Side-chain requirements of a nanobody against an Hsp20 family protein

A binder to this Hsp20/alpha crystallin family protein from Betaproteobacteria faces a mixed chemical problem. It must pair with the backbone of an exposed strand, cover leucines that are better kept from water, and accommodate opposite charges at the two ends of the site.

Target: MARLMDDQPMMRIDLKEDDKQFVVTAELPGVNKEDIKVSIEGNQVSLSAEVKREKEEKDGERVLRSERYHGRVARTLLLDDSVDQAKSKARYENGVLELTLPKAQQGVSKLLEIA

Starting nanobody: QVQLVESGGGLVQAGDSLRLSCAASGRTSSIYAMGWFRQALGKEREFVAVIRWRKGRTYYTDSVKGRFTISRDNAKNTVYLQMNSLKPEDTAVYYCARMRPGVFYADYPESDVEYWGQGTQVTVSS

The predicted pose of the binder on its target:
């Protein structure tokens, strides 16, 4: 029972990183892109989506088995670097969300000028 | 063999401070992140804090923000948890954790733990 994951299913994610950016790929089948939310705060990336129930059955149909999840799915990631939110991009296609997350530029120390 | 040894637990009064330490051995050149979890009697083990090893970024569960500080000493392969303004609700067994390399998933943090310590009891009396 406990191993059946009775709660919401875990969103499956791949993460890639290079010197300039992270790329996050998330499996989100059966979701309208308008129901996907991505928020970025520093190094924290929160993904959520609503998997909506389809319309009622057609005449003559009876539901014999239903195993698909309907409801909210979410994951929150802590990355090693802060993300430049303004330059970040998201694309959803074929049930897969792809986030391109450029790393934020590190602050540059500047000497205070004395008049 | 990866081993995690906690120390610093004990009995204190509400409002007191306590500092936990956890020394890691085995494969220490590849530590990605270390953290602390806790389990109160009769409750599920919960995430407390994590620190990313190279860059020192930290993340805390909401109930300890502002009171607890996680830190590390890379040379000693040791992670610390400074616990200030302790409350009876902080009473728990505190576990050191070495996190699996990669991303930390704040919503399912136990799935990211690769190695656990044996735990140290912290008891906060009112």
């Amino acid at each position: 029972m406990a191993r059946l994951m009775d709660d919401q299913p875990m969103m499956r994610i791949d993460l890639k990183e290079d010197d300039k950016q992270f790329v996050v790929t998330a499996e989100l089948p059966g979701v309208n892109k308008e129901d996907i939310k991505v928020s970025i705060e520093g190094n924290q990336v929160s993904l959520s989506a609503e998997v909506k129930r389809e319309k009622e059955e057609k005449d003559g149909e009876r539901v014999l088995r239903s195993e698909r999840y309907h409801g909210r799915v979410a994951r929150t990631l802590l990355l090693d670097d802060s993300v430049d939110q303004a330059k970040s991009k998201a694309r959803y296609e074929n049930g897969v969300l792809e986030l391109t997350l450029p790393k934020a530029q590190q602050g540059v120390s500047k000497l205070l000028e004395i008049a | 063999q990866v081993q995690l040894v906690e120390s610093g637990g004990g009995l204190v009064q509400a409002g007191d401070s306590l500092r936990l330490s956890c020394a890691a051995s085995g494969r220490t050149s590849s530590i990605y992140a270390m953290g602390w979890f806790r389990q109160a009697l009769g409750k599920e083990r919960e995430f407390v804090a994590v620190i990313r090893w190279r860059k020192g970024r930290t993340y805390y569960t909401d109930s300890v923000k502002g009171r607890f500080t996680i830190s590390r000493d890379n040379a000693k392969n040791t992670v610390y948890l400074q616990m200030n303004s302790l409350k009876p609700e902080d009473t728990a067994v505190y576990y050191c954790a070495r996190m699996r390399p990669g991303v930390f998933y704040a919503d399912y943090p136990e799935s990211d733990v690769e190695y656990w310590g044996q735990g140290t009891q912290v008891t906060v009396s009112s």

The effect of each substitution is inferred from computed structures, and neither structures nor outcomes are measured. Numbering is sequential along each chain rather than by an antibody scheme. Every substitution is in the binder, and each mutant is compared with the template, the best design so far.

Initially, the binder's CDR3 runs along the target strand from Arg75 to Leu78, while its CDR2 presents basic side chains to target Asp80 and Asp81.

1. F104G and A106L alter two residues that pair backbone to backbone with the target and pack on the same partners, Leu78 and Thr76 respectively. Under these substitutions, predicted binding is worse. No reliable pose emerges. Flexible glycine may loosen the strand pairing, or leucine may crowd it.

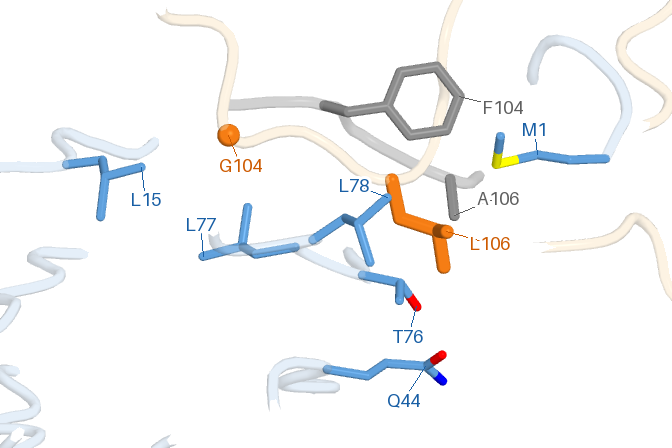
F104G and A106L near target Thr76, Leu77 and Leu78, with old side chains gray, new ones orange and target residues blue. Only one of the repeated predictions is pictured each time, with dashes for its possible hydrogen bonds; the text follows the consensus of the predictions, so the two can differ.

2. Y59Q and Y108M replace tyrosines lying against target Leu78 and Arg75, respectively. So edited, the binder is expected to bind less strongly. Its placement becomes uncertain, and the loss cannot be assigned to either ring.

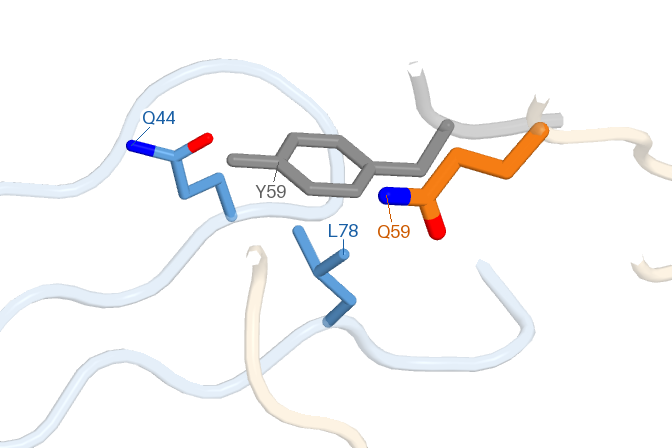
Y59Q beside target Gln44 and Leu78.

3. R52K, R57S and D107H change three charged residues. Arg52 bonds to target Asp80 and the Leu78 backbone, Arg57 touches target Asn43 and Asp80 through Ser82, and Asp107 forms a salt bridge with target Arg75 and hydrogen bonds to the strand backbone. This mutant is a weaker predicted binder than the template. It has no dependable pose, perhaps because polar anchors at both ends are disturbed together.

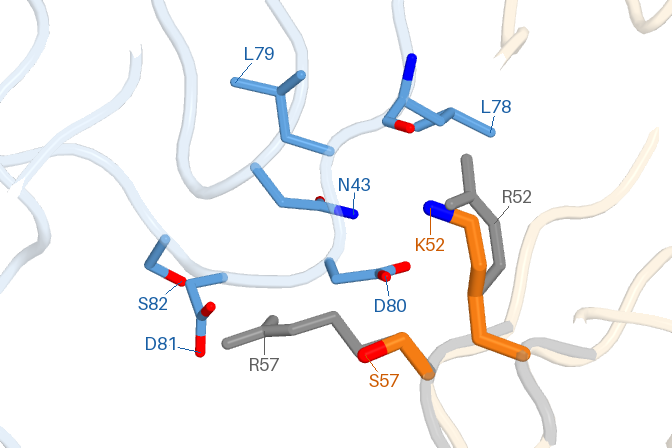
R52K and R57S, overlaid on the template pose, near target Leu78, Asp80 and Asp81.

4. D107E alone lengthens the acid that meets target Arg75 and Thr76. The substitution reduces predicted affinity. The complex is no longer modelled with confidence, suggesting that charge alone is insufficient and that reach matters in this template.

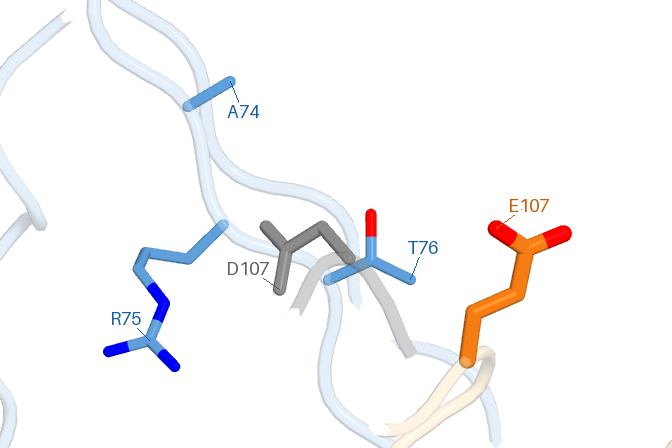
D107E, overlaid on the template pose, beside target Arg75 and Thr76.

5. D107N keeps the size of that same Arg75 partner but neutralizes it. Under D107N, computed binding is worse. Again no pose is trustworthy, so the starting arrangement appears to need both the length and the charge of aspartate.

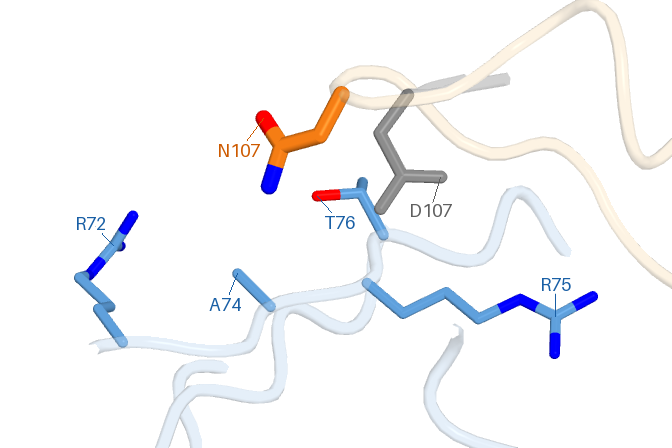
D107N near target Arg72, Arg75 and Thr76.

6. P109L replaces a CDR3 proline with no steady target contact. With this substitution, the binder is predicted to bind far more strongly, and the mutant becomes the template. The pose shifts: Leu109 packs on target Arg75, to which binder Asp112 gains a salt bridge and Asp107 a backbone hydrogen bond. Binder Lys55 trades its salt bridge with target Asp81 for contact with Asp80. Removing proline's rigid ring plausibly lets the loop settle around the arginine.

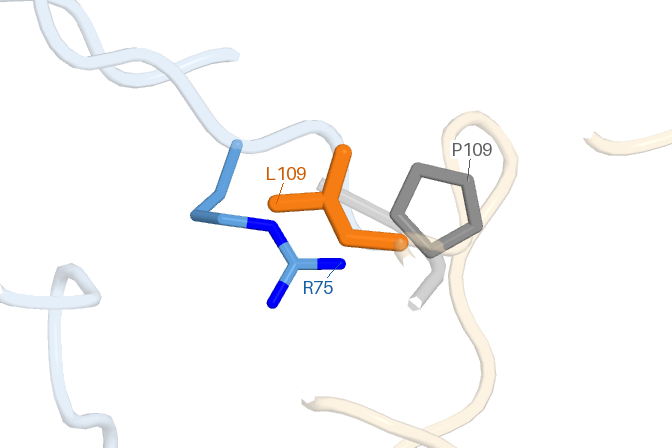
P109L beside target Arg75, with the old binder overlaid on the new pose.

7. V103I enlarges a residue resting on target Leu15 and Leu77, while S111E changes one that now touches target Met10. The mutant is a stronger predicted binder than the template and replaces it. Ile103 additionally reaches target Ile13, and Glu111 stays on Met10. Fuller hydrophobic packing is a reasonable explanation, although the two effects are not separated.

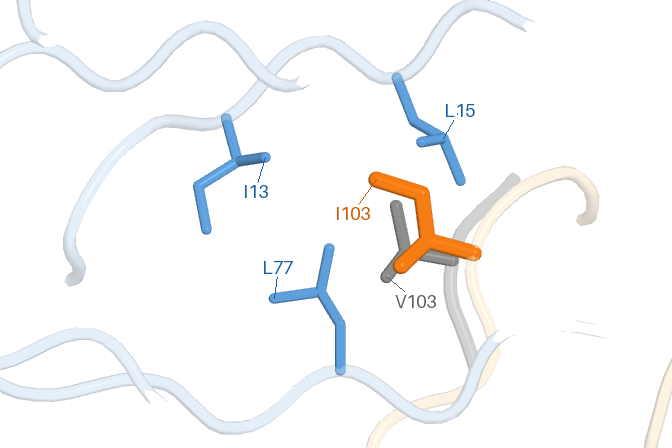
V103I among target Ile13, Leu15 and Leu77.

8. R57M, Y105R and D112S remove, respectively, hydrogen bonds to the backbone of target Leu79 and Asp80, a ring on target Arg75 and Leu77, and a salt bridge with Arg75. Together they sharply reduce predicted affinity. No credible pose remains. Removing an acid while adding a base near Arg75 probably invites repulsion.

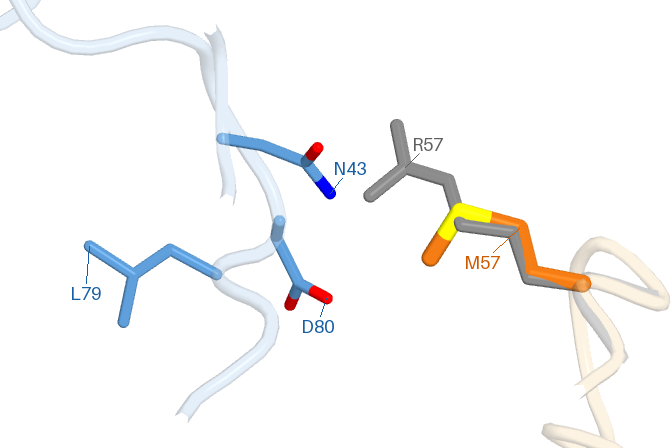
R57M, overlaid on the template pose, near target Asn43, Leu79 and Asp80.

9. Y59Q, L109Y and E110D alter a tyrosine on target Leu78, a leucine now on target Met10, and an acid without a steady partner. Under these substitutions, predicted binding is better, and all three are carried forward. Gln59 still touches Leu78, and Asp110 remains unengaged. Tyr109 spans target Met5, Met10 and Arg75, while binder Asp107 loses its salt bridge and its bond to target Thr76. The broad ring may account for the gain, though it is not tested alone.

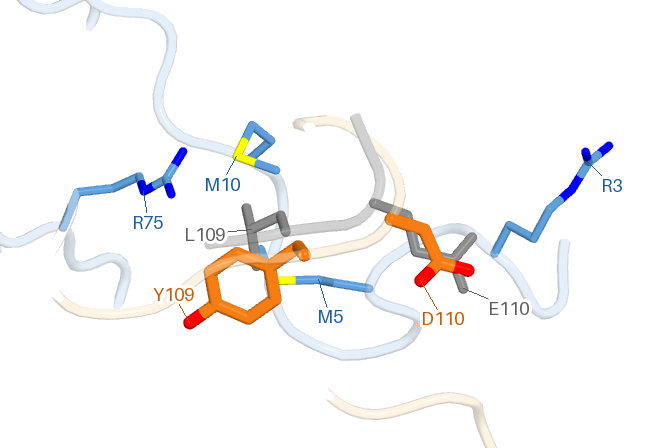
L109Y and E110D near target Met5, Met10 and Arg75.

10. I103F and F104W enlarge neighboring residues, the first on target Leu15 and Leu77, the second paired with target Leu78. Thus modified, the binder is expected to bind far less strongly. It cannot be placed reliably, possibly because the added bulk holds the paired backbones apart.

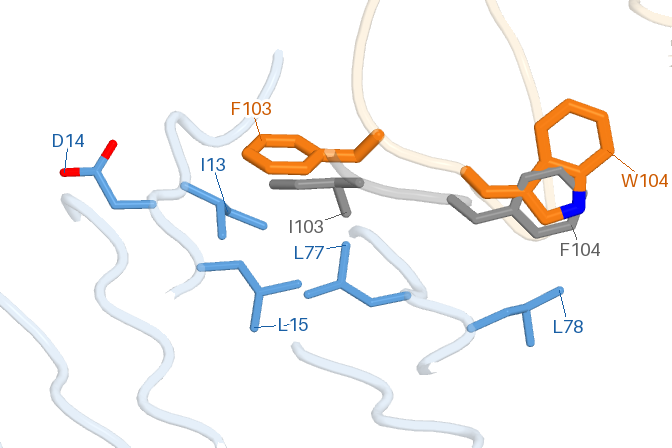
I103F and F104W near target Leu15, Leu77 and Leu78.

11. Q59M and D107Y change a residue on target Leu78 and one now held to target Arg75 through its backbone. The mutant is about equal to the template in predicted binding and is not adopted. Both contacts persist, and binder Arg57 gains contact with Leu78. A backbone bond needs no particular side chain, which may explain why the aspartate has become replaceable.

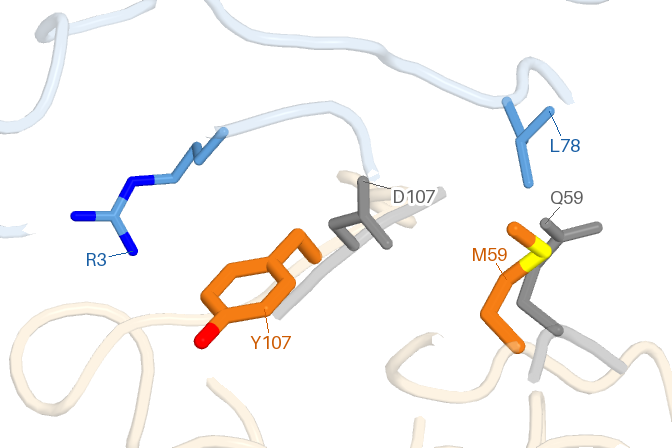
Q59M and D107Y with target Leu78 and Arg3.

12. D107E, Y108D and Y109I alter the residue backbone-bonded to target Arg75, a tyrosine that only grazes it, and the ring spanning it and both methionines. The substitutions greatly reduce predicted affinity. In a shifted pose, Glu107 bonds to target Thr76 and Asp108 pairs with Arg75, but Ile109 merely brushes target Leu78, and binder Glu111 and Asp112 lose their partners. New polar bonds apparently cannot repay the lost packing around Met10.

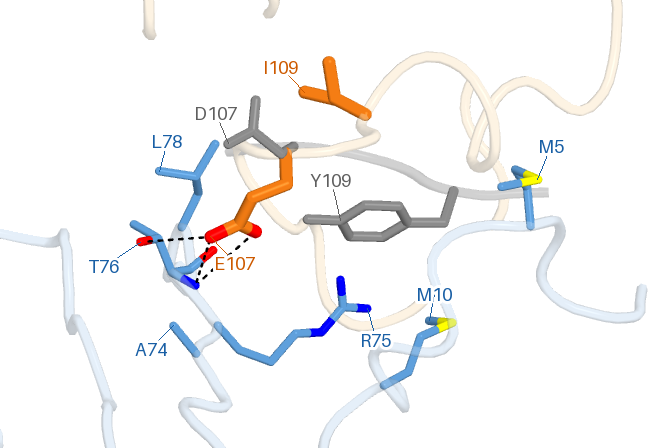
D107E and Y109I near target Met5, Met10, Arg75 and Thr76.

13. Y105V alone removes the ring lying on target Arg75 and Leu77. Under Y105V, modelled binding is far worse. The pose moves, and valine makes only glancing contact with target Thr76, Leu77 and Leu78. It is probably too short to cover both the arginine and the leucine.

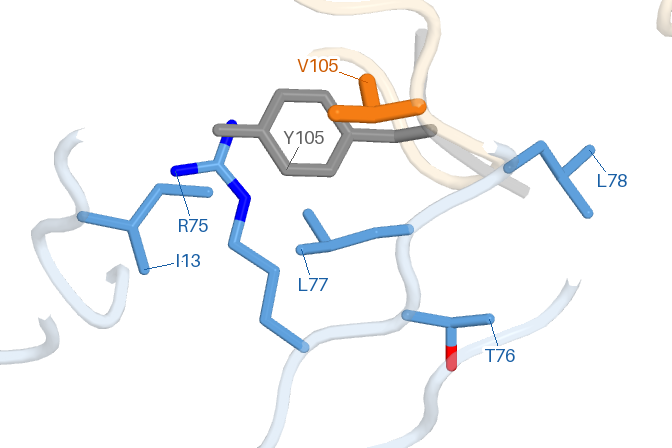
Y105V beside target Arg75 through Leu78.

14. I103M unbranches the side chain on target Leu15 and Leu77, and Y109F removes the hydroxyl from the ring on target Met5, Met10 and Arg75. With both, the binder is predicted to bind much less strongly. Met103 keeps its partners and adds target Ile13, but Phe109 moves to target Arg3, and binder Asp107 loses its bond to Arg75. The displaced ring may be responsible, although the contacts do not explain why it moves.

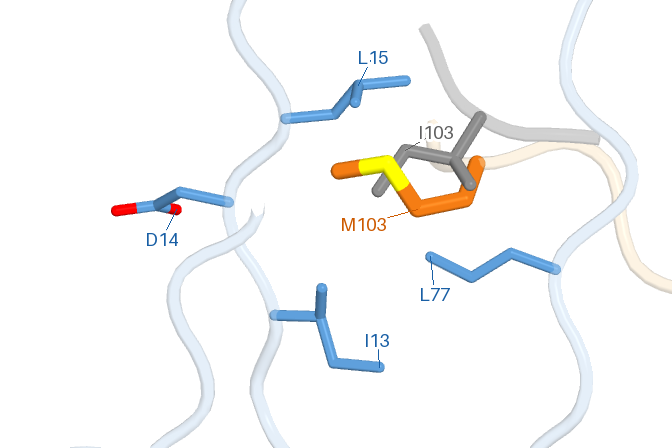
I103M among target Ile13, Leu15 and Leu77.

15. R52S, K55R and Y109N change an arginine salt-bridged to target Asp80, a lysine scarcely touching that acid, and the ring over the target methionines. This mutant is a far weaker predicted binder than the template. No convincing pose is found, plausibly because small polar residues replace anchors at both ends.

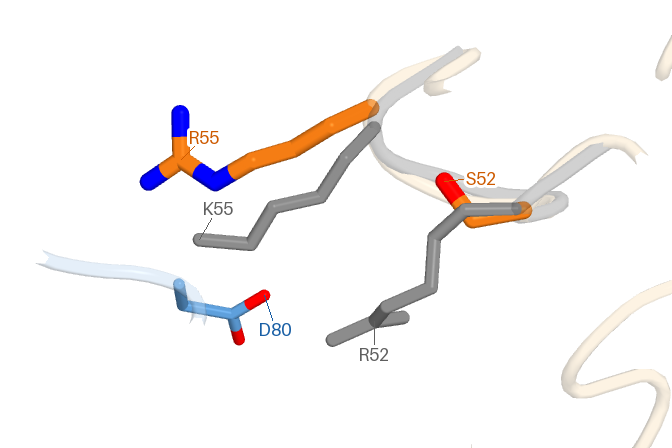
R52S and K55R, overlaid on the template pose, beside target Asp80.

16. Y105K, A106E and E111V replace the ring on target Arg75 and Leu77, the alanine against target Thr76 and Leu78, and the glutamate on target Met10. They strongly reduce predicted affinity. The pose is undetermined. Two charges in the closely packed strand pairing would probably be costly to bury.

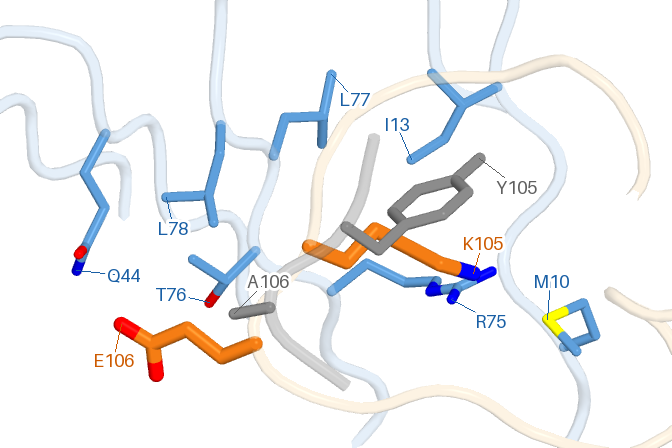
Y105K and A106E, overlaid on the template pose, along target Arg75 through Leu78.

17. R57L, Y109D and D112A remove an arginine bonded to target Leu79 and Asp80, the ring on target Met5, Met10 and Arg75, and an acid paired with Arg75. Under these substitutions, predicted binding is far worse. No secure pose survives, consistent with losing two salt bridges and setting a charge against methionines.

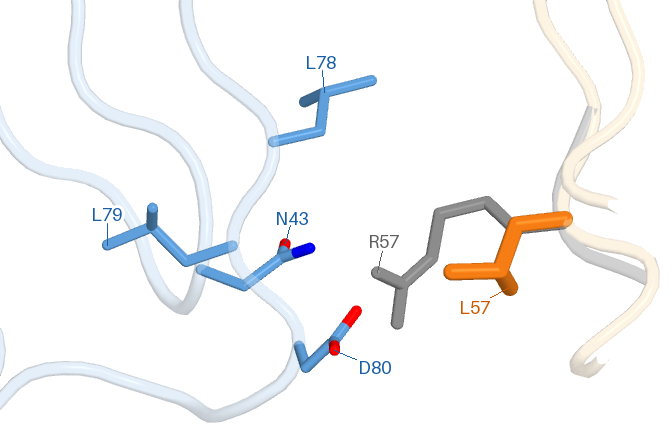
R57L, overlaid on the template pose, near target Leu79 and Asp80.

The best design is mutant 9, carrying Y59Q, V103I, P109Y, E110D and S111E. Its interface is modelled with confidence, and its predicted binding is far better than that of the starting nanobody.

Final sequence: QVQLVESGGGLVQAGDSLRLSCAASGRTSSIYAMGWFRQALGKEREFVAVIRWRKGRTQYTDSVKGRFTISRDNAKNTVYLQMNSLKPEDTAVYYCARMRPGIFYADYYDEDVEYWGQGTQVTVSS

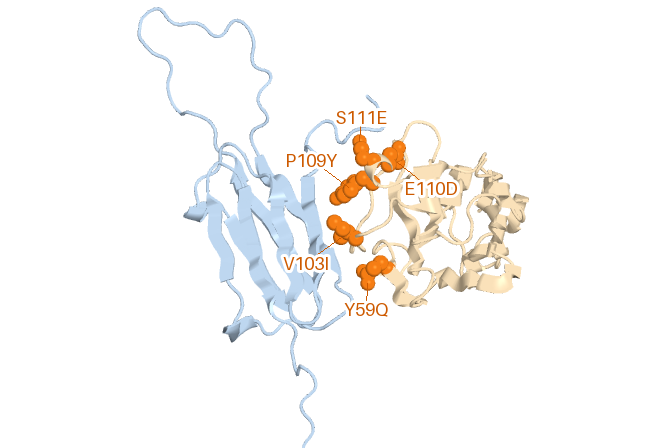
The final complex, with the target pale blue, the binder pale orange and side chains that differ from the start as orange spheres.

For this target, the predictions favor a CDR3 that pairs with the backbone of target Thr76 and Leu78 through binder Ala106 and Phe104. Beside that pairing, they favor isoleucine at binder position 103 for target Leu15 and Leu77, tyrosine at 105 across Arg75 and Leu77, and tyrosine at 109 over Met5, Met10 and Arg75. Complementary charges close the ends, with binder Arg52 and Arg57 on target Asp80 and binder Asp112 on target Arg75, although these are only ever replaced in combination. Binder position 59 appears tolerant, as does 107 once its salt bridge is gone. The predictions disfavor proline at 109 and valine at 105 directly. With less certainty, they disfavor extra bulk or charge along the paired strand, replacement of Tyr109, and loss of the flanking salt bridges.